# Side-chain replacements in an antibody Fv against a Thermincola flagellar protein

The target was a flagellar protein from Thermincola, or possibly one domain of it: MALVNCRECGKLITSESEAICPVCSQKRDREMAKIRDCVRVNPKISLLELSAQSGISTKRIIQFMHEGLITYQTPATNE

The starting binder was this antibody Fv: VH: EVQLVESGGGLVQPGGSLRLSCAASGFTFSNYAMTWVRQAPGKGLEWVSVIFSNGNTFYADSVKGRFTISRHNSKNTLFLQMNSLRAEDTAVYYCARLPTLQDPMVWGQGTTVTVSS VL: DIQMTQSPSSLSASVGDRVTITCRASQSDDDYLNWYQQKPGKAPKLLIFAVSFLQTGAPSRFSGSGSGTDFTLTISSLQPEDFATYYCQQESDSGYMTFGQGTKLEIK

Computed backbone of the complex, before any changes:
Amino acid sequence: MALVNCRECGKLITSESEAICPVCSQKRDREMAKIRDCVRVNPKISLLELSAQSGISTKRIIQFMHEGLITYQTPATNE
Amino acid sequence: EVQLVESGGGLVQPGGSLRLSCAASGFTFSNYAMTWVRQAPGKGLEWVSVIFSNGNTFYADSVKGRFTISRHNSKNTLFLQMNSLRAEDTAVYYCARLPTLQDPMVWGQGTTVTVSS
Amino acid sequence: DIQMTQSPSSLSASVGDRVTITCRASQSDDDYLNWYQQKPGKAPKLLIFAVSFLQTGAPSRFSGSGSGTDFTLTISSLQPEDFATYYCQQESDSGYMTFGQGTKLEIK
């Protein structure tokens, strides 16, 4: 058991692996569900259109891309 | 092969009109956001307009009210209707497909518009 | 409107040099900033998407960083084919897009 600050809101929590509190984790899951719904409807949606349709800011979506929750473009292809 | 080919450029007098076309191939055109970007001779890039997959459009202030972006999804064609042309609209006009989570950006080769008396 | 100011407007460098180009936005709303390379007579190419994501097919010597109003493009070891003009571009959530004035990179 380790004491850490939530990386999203700063609240002190106990965690063994991920530094995110249950409240922020729930918010993230709801945001990701909105993003996944938009991508399901149009898998070729641009980042700007995704932001407009999901209501999630581009900054937040880019944060999710950095965290690995959203994969931006597959690794290099030879085509 | 993903390709974009612009056409419709030419010489036009101030106050005149032109319609640019961008023929798309090699991808499902209707799913992608498309944009026009122009470059005046010896100058930098200037964004002109974007049309999203849902049909929503946005314009640079310099062209609002004069230019209209549109798409014909069944013909895989993007358009730019340019009215009330001015000398400062003289440029090479590029169409481009915006990148997605999976696919890279693609540019056409450009079409030249010259507005001169 | 957001204005994008690049610096320097031009520079000369030797093959193998580390090159840094900067871009400053007049306002900070989002970190949705892209970098483009354009060679003479050619259409631009996207190099860096969303500050730091390398475009598929772009050489790994290119990297991007920054946040808020200040962003950088770095070439870790300049190659002869990197002679080009580089543009930054910011996109707003409302769909409005703005390019910087460009930085012309010349090889000594």

Numbering runs sequentially along each chain and follows no antibody convention. None of these binders was made or assayed, so every structure and outcome is a prediction.

The site combined a largely hydrophobic helical surface, including target L47, L48, I62 and M65, with two loops. The heavy chain met the loop carrying target N42 and K44, along with nearby E49, while the light chain covered much of the helical surface. Both chains reached the other loop, at target I70 to Q73.

## Heavy-chain N31->S + light-chain G95->A

This candidate outperformed the starting design in silico and became the current lead. In CDR-H1, serine kept asparagine's backbone hydrogen bond to target N42 and its packing against K44. In CDR-L3, alanine rested against target L48, which glycine had only grazed, and light-chain D30 gained a backbone hydrogen bond to target T58. An added methyl group plausibly suited the leucine, although neither replacement was tried alone.

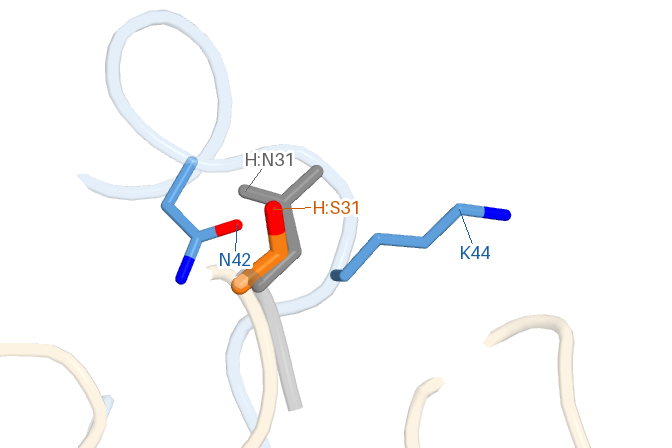
Heavy-chain N31->S beside target N42 and K44, with the old side chain gray, the new one orange and target residues blue. The close-ups each come from a single predicted structure, whose polar contacts are dashed; the text goes by what most predictions agree on, which may be fewer bonds.

## Heavy-chain Y32->E + heavy-chain Q102->T

Predicted affinity decreased relative to the current lead. The CDR-H1 tyrosine had lain against target K44, whereas glutamate hardly reached it. Position 102 in CDR-H3 stayed peripheral. An opposite charge may have been a poor substitute for a ring lying along the lysine's hydrocarbon stem.

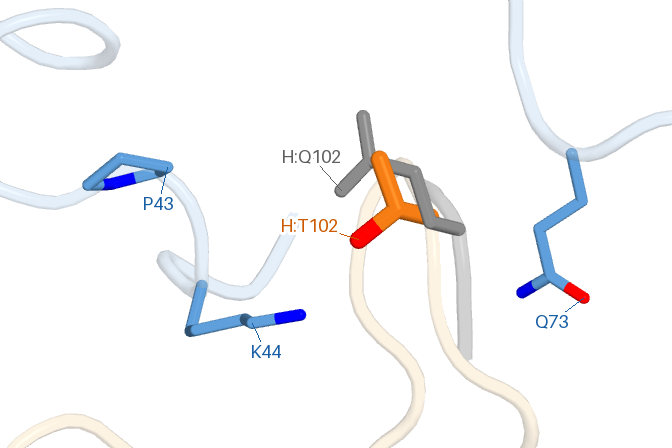
Heavy-chain Q102->T near target P43, K44 and Q73.

## Heavy-chain A33->K + heavy-chain L101->W

The predicted effect was strongly negative. The CDR-H1 alanine had sat at the edge of target S46 and E49, while the CDR-H3 leucine had packed against target I70 and paired its backbone with that of Q73. Both replacements added bulk, so crowding was possible, but the complex could not be modelled reliably enough to show a cause.

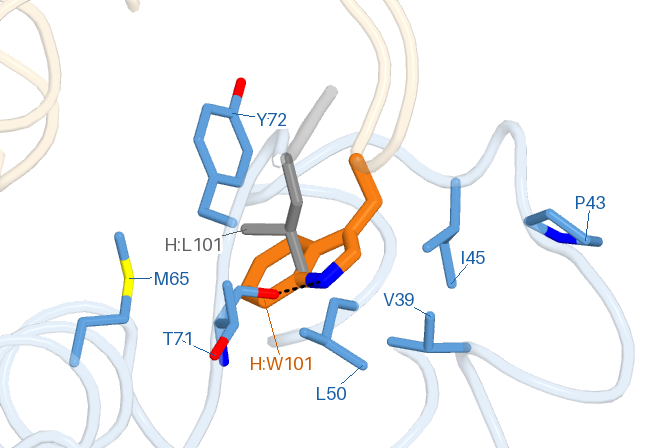
Heavy-chain L101->W with target residues including P43, M65 and Y72.

## Heavy-chain S53->K + light-chain A95->F

Predicted binding was essentially unchanged, and the current lead was kept. The CDR-H2 serine had hydrogen-bonded to target N42 and E49; lysine leaned on N42 and kept only the backbone bond to E49. Phenylalanine, like alanine, contacted target L48. Heavy-chain S31 and N54 lost backbone hydrogen bonds, while light-chain S52 gained a bond to target H66, so gains and losses may have cancelled.

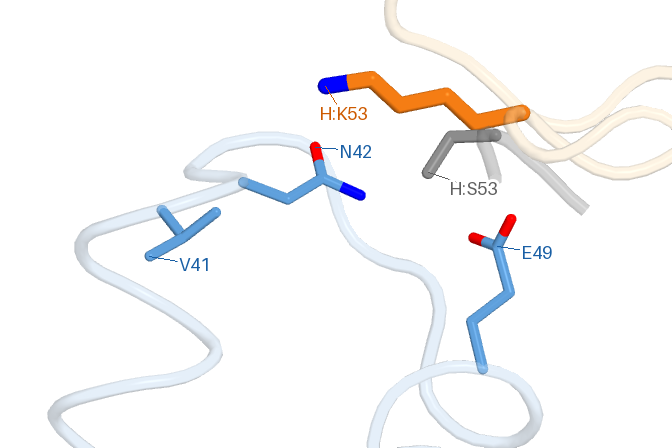
Heavy-chain S53->K beside target V41, N42 and E49.

## Heavy-chain Y32->L + heavy-chain L98->I

This pair underperformed the current lead in silico. Leucine, like glutamate earlier, gave up most of the tyrosine's contact with target K44. In CDR-H3, position 98 moved its packing from target S46 to L48, and heavy-chain T100 and L101 changed partners too, losing their hold on target K44 and I70, respectively. Either the missing ring or the rearranged loop contacts could have been responsible.

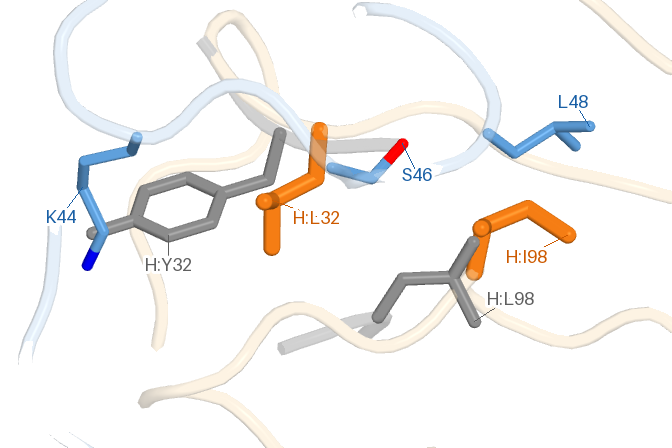
Heavy-chain L98->I + heavy-chain Y32->L with target K44, S46 and L48.

## Heavy-chain S53->H + light-chain F53->T

Predicted binding was reduced. Histidine preserved serine's hydrogen bonds and added packing against target N42, I45 and E49. In CDR-L2, however, phenylalanine had covered target M65, H66 and Y72, and threonine merely brushed H66. The binder shifted, and heavy-chain T100 and L101 lost their backbone bonds to target Q73. Extra contact on one side apparently could not repay the losses on the other.

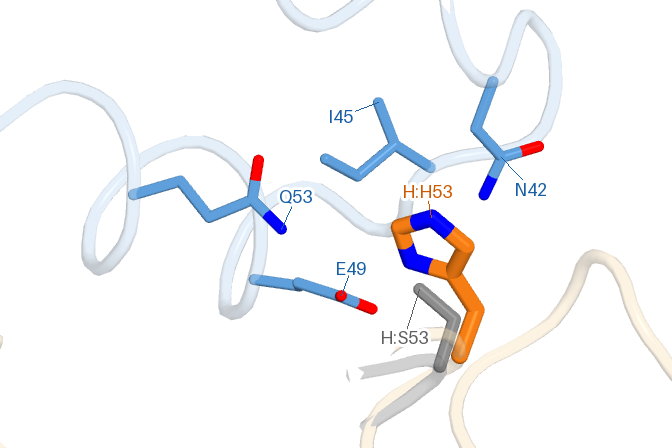
Heavy-chain S53->H among target N42, I45, E49 and Q53.

## Heavy-chain S53->R + light-chain D30->S

The candidate had lower predicted affinity than the current lead. Arginine, like lysine, gave up serine's side-chain hydrogen bonds to target N42 and E49. In CDR-L1, serine kept the backbone bonds to target T58 and K59 but lost aspartate's packing against K59, and light-chain Y32 came away from target T58. Since the similar lysine candidate had held level, the light-chain replacement may have contributed.

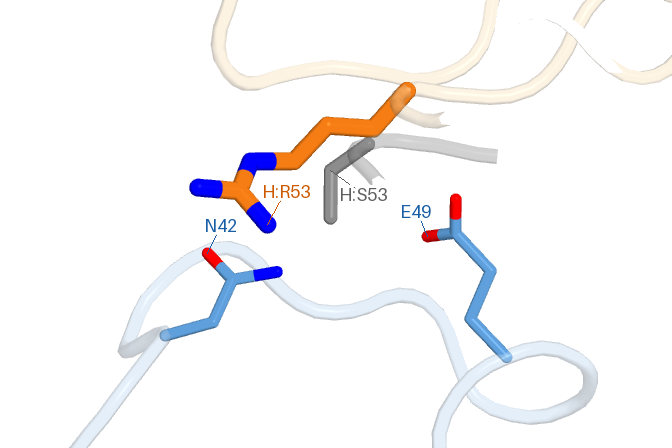
Heavy-chain S53->R beside target N42 and E49.

## Heavy-chain S31->N + heavy-chain Q102->K

The predicted effect was neutral, so neither replacement was kept. The restored asparagine held the same backbone bond to target N42 and added some packing there, while lysine only skimmed target Q73. A backbone bond can survive a change of side chain, which may explain the tolerance at heavy-chain position 31. The result also hinted that light-chain A95 mattered more in the first candidate.

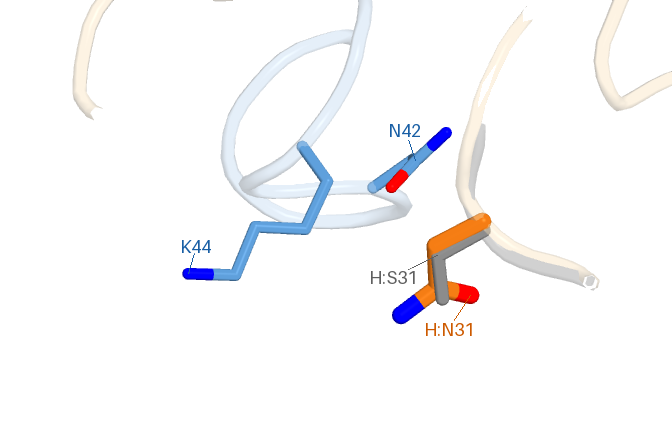
Heavy-chain S31->N next to target N42 and K44.

## Heavy-chain D103->S + light-chain F53->N

Predicted affinity decreased sharply. The CDR-H3 aspartate had formed a salt bridge with target K44 and a backbone hydrogen bond to Q73; serine made no lasting contact. Asparagine lost the phenylalanine's packing across target M65, H66 and Y72. The binder also shifted, taking heavy-chain L101 off target I70 and Q73. Removing a charge pair and an aromatic contact together probably weakened both chains' modelled grip.

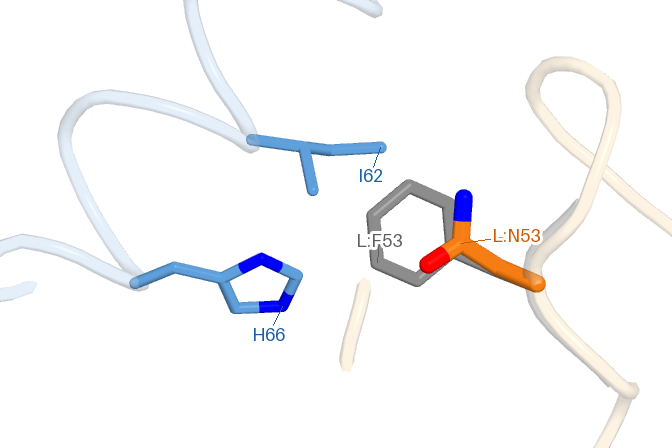
Light-chain F53->N near target I62 and H66, with the old binder laid onto the new pose.

## Heavy-chain T100->Y + light-chain A95->F

In silico, this candidate underperformed by a wide margin. The CDR-H3 threonine had fitted against target K44 and I45 and made a backbone hydrogen bond to Q73. Tyrosine retained only the K44 contact, and heavy-chain L101 and D103 also lost contacts with target I70 and Q73, respectively. Phenylalanine reached target L48 and A52 and had been tolerated in another pairing, making the bulky tyrosine the likelier cause.

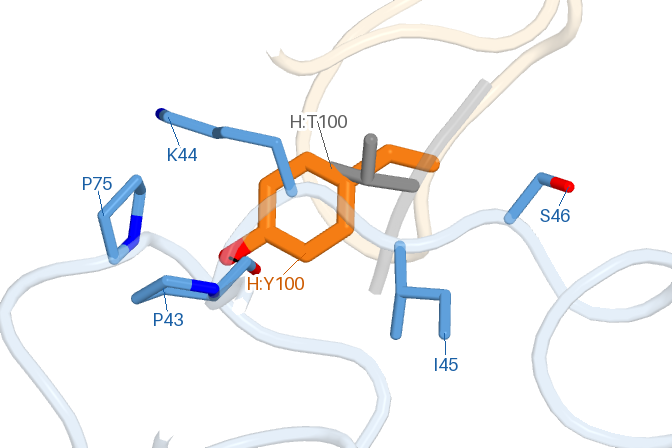
Heavy-chain T100->Y with target P43, K44, I45, S46 and P75.

## Light-chain L54->I + light-chain S92->G

Predicted binding stayed about the same, and the current lead stood. Before and after, position 54 in CDR-L2 only grazed target Y72, as position 92 in CDR-L3 did target L48. Modest changes at such marginal positions presumably had little to gain or lose.

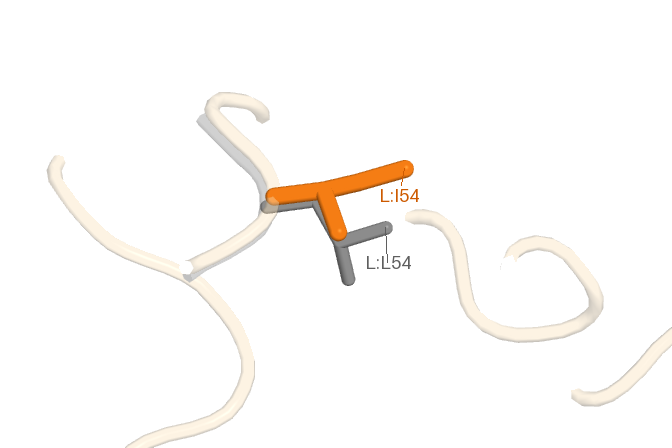
Light-chain L54->I, with no target residue close enough to draw.

## Heavy-chain D103->L + light-chain L54->I

Here the predicted effect was negative. Leucine resembles aspartate in shape but has no charge, and it lost both the salt bridge to target K44 and the backbone bond to Q73. The isoleucine remained peripheral, now near target T74. Because it had just appeared in a neutral candidate, the evidence pointed toward the missing aspartate.

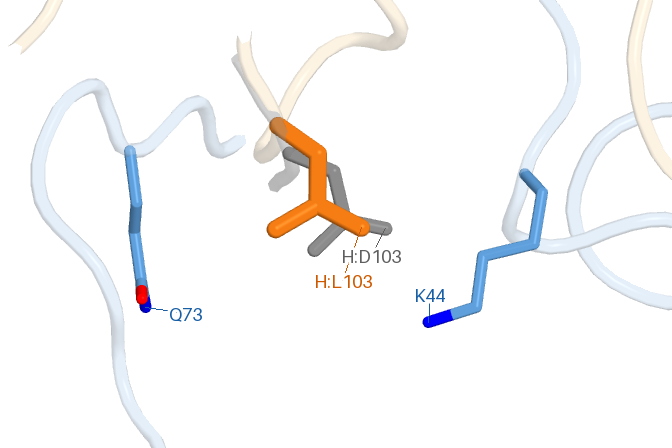
Heavy-chain D103->L near target K44 and Q73.

## Heavy-chain Y32->M + heavy-chain L101->N

Predicted binding was greatly reduced. Methionine preserved the packing against target K44. Asparagine, however, turned to target Y72, abandoning leucine's contact with I70 and its backbone pairing with Q73. Light-chain F53 and Q55 also lost contacts with that loop. A polar side chain probably suited the hydrophobic spot poorly, though the loss of tyrosine may have added to the cost.

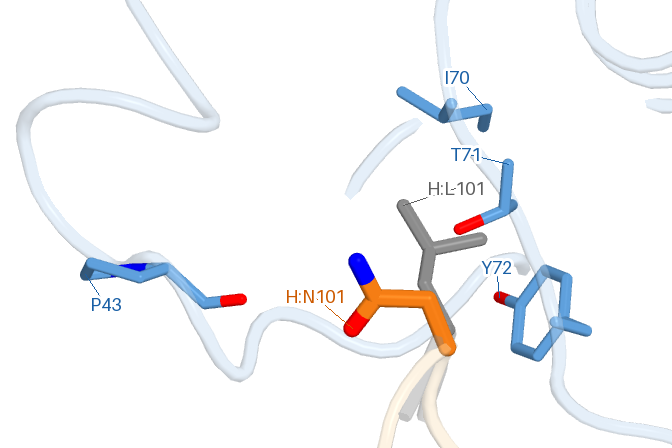
Heavy-chain L101->N among target P43, I70, T71 and Y72.

## Heavy-chain L101->D + light-chain F53->W

Predicted affinity was lower than the current lead's. Aspartate traded leucine's contacts for packing and a backbone hydrogen bond at target Y72. Tryptophan still covered target M65 and H66 but missed Y72. Heavy-chain T100 and D103 and light-chain Q55 all lost bonds to target Q73, suggesting that this shared network depended on how its neighbours packed.

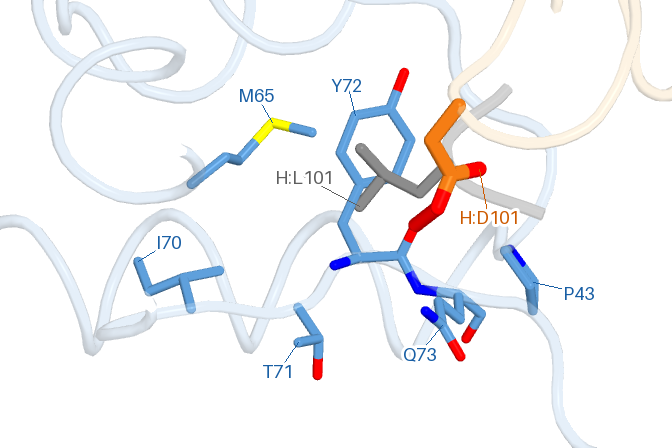
Heavy-chain L101->D with target residues including I70, Y72 and Q73.

## Heavy-chain N54->Y + light-chain F49->M

This candidate roughly matched the current lead in silico and was not carried forward. In CDR-H2, tyrosine kept the backbone bond to target E49 and added packing against target E49 and Q53. In the light-chain framework, methionine retained phenylalanine's contact with target Y72 but not with L47 or M65. One replacement may have offset the other.

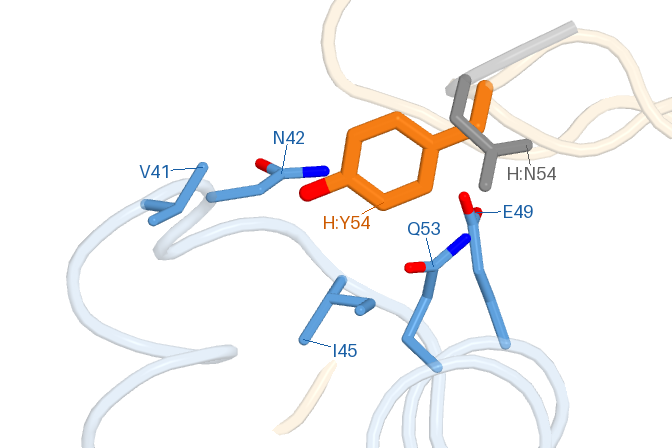
Heavy-chain N54->Y with target residues including E49 and Q53.

## Light-chain D31->S + light-chain Q55->E

Predicted affinity increased, and this candidate became the current lead. In CDR-L2, glutamine had hydrogen-bonded to target Q73, whereas glutamate bonded to both Y72 and Q73. Neighbouring light-chain T56 added a backbone bond to target Q73.

In CDR-L1, aspartate had scarcely reached target T58, and serine had no stable contact. Light-chain D93 gained packing against target T58 as light-chain D30 lost its backbone bond there. A carboxylate accepts hydrogen bonds through both oxygens, which makes glutamate a plausible source of the gain, but the serine's contribution could not be separated.

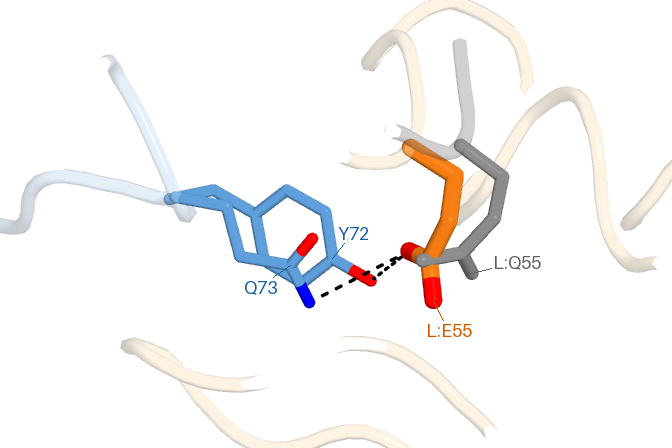
Light-chain Q55->E beside target Y72 and Q73.

## Heavy-chain N31->S + light-chain D31->S + light-chain Q55->E + light-chain G95->A

The best design overall carried these replacements and outperformed the starting design in silico, with a confidently modelled interface.

Its sequence was: VH: EVQLVESGGGLVQPGGSLRLSCAASGFTFSSYAMTWVRQAPGKGLEWVSVIFSNGNTFYADSVKGRFTISRHNSKNTLFLQMNSLRAEDTAVYYCARLPTLQDPMVWGQGTTVTVSS VL: DIQMTQSPSSLSASVGDRVTITCRASQSDDSYLNWYQQKPGKAPKLLIFAVSFLETGAPSRFSGSGSGTDFTLTISSLQPEDFATYYCQQESDSAYMTFGQGTKLEIK

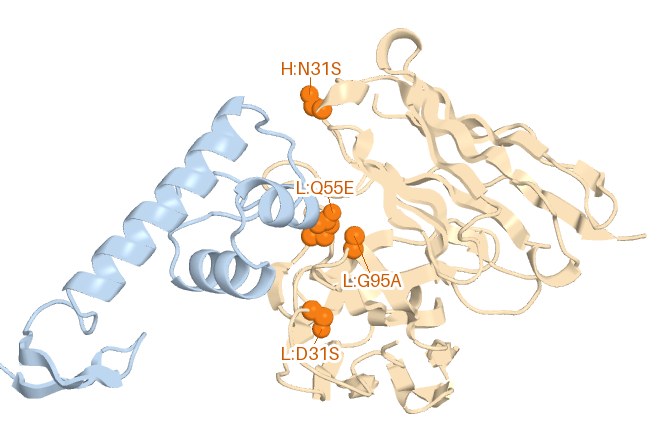
The whole final complex, with the target pale blue, the binder pale orange and side chains that differ from the start as orange spheres.

## What the target wanted from a binder

The predictions favored a CDR-H3 that linked the two target loops: compact heavy-chain T100, hydrophobic L101 against target I70, and acidic heavy-chain D103 paired with target K44, each also making a backbone bond to target Q73. They favored keeping the rings of heavy-chain Y32 on target K44 and light-chain F53 across target M65, H66 and Y72. The improved candidates placed light-chain alanine 95 against target L48 and light-chain glutamate 55 by target Y72 and Q73.

Heavy-chain position 31 and light-chain positions 54 and 92 appeared tolerant of modest changes. The predictions argued against bulky rings at heavy-chain 100 or 101, polar residues at 101, loss of the charge at 103, and small polar residues at light-chain 53. Because replacements always came in pairs, these preferences remain inferences, best supported where several variants at a position agreed.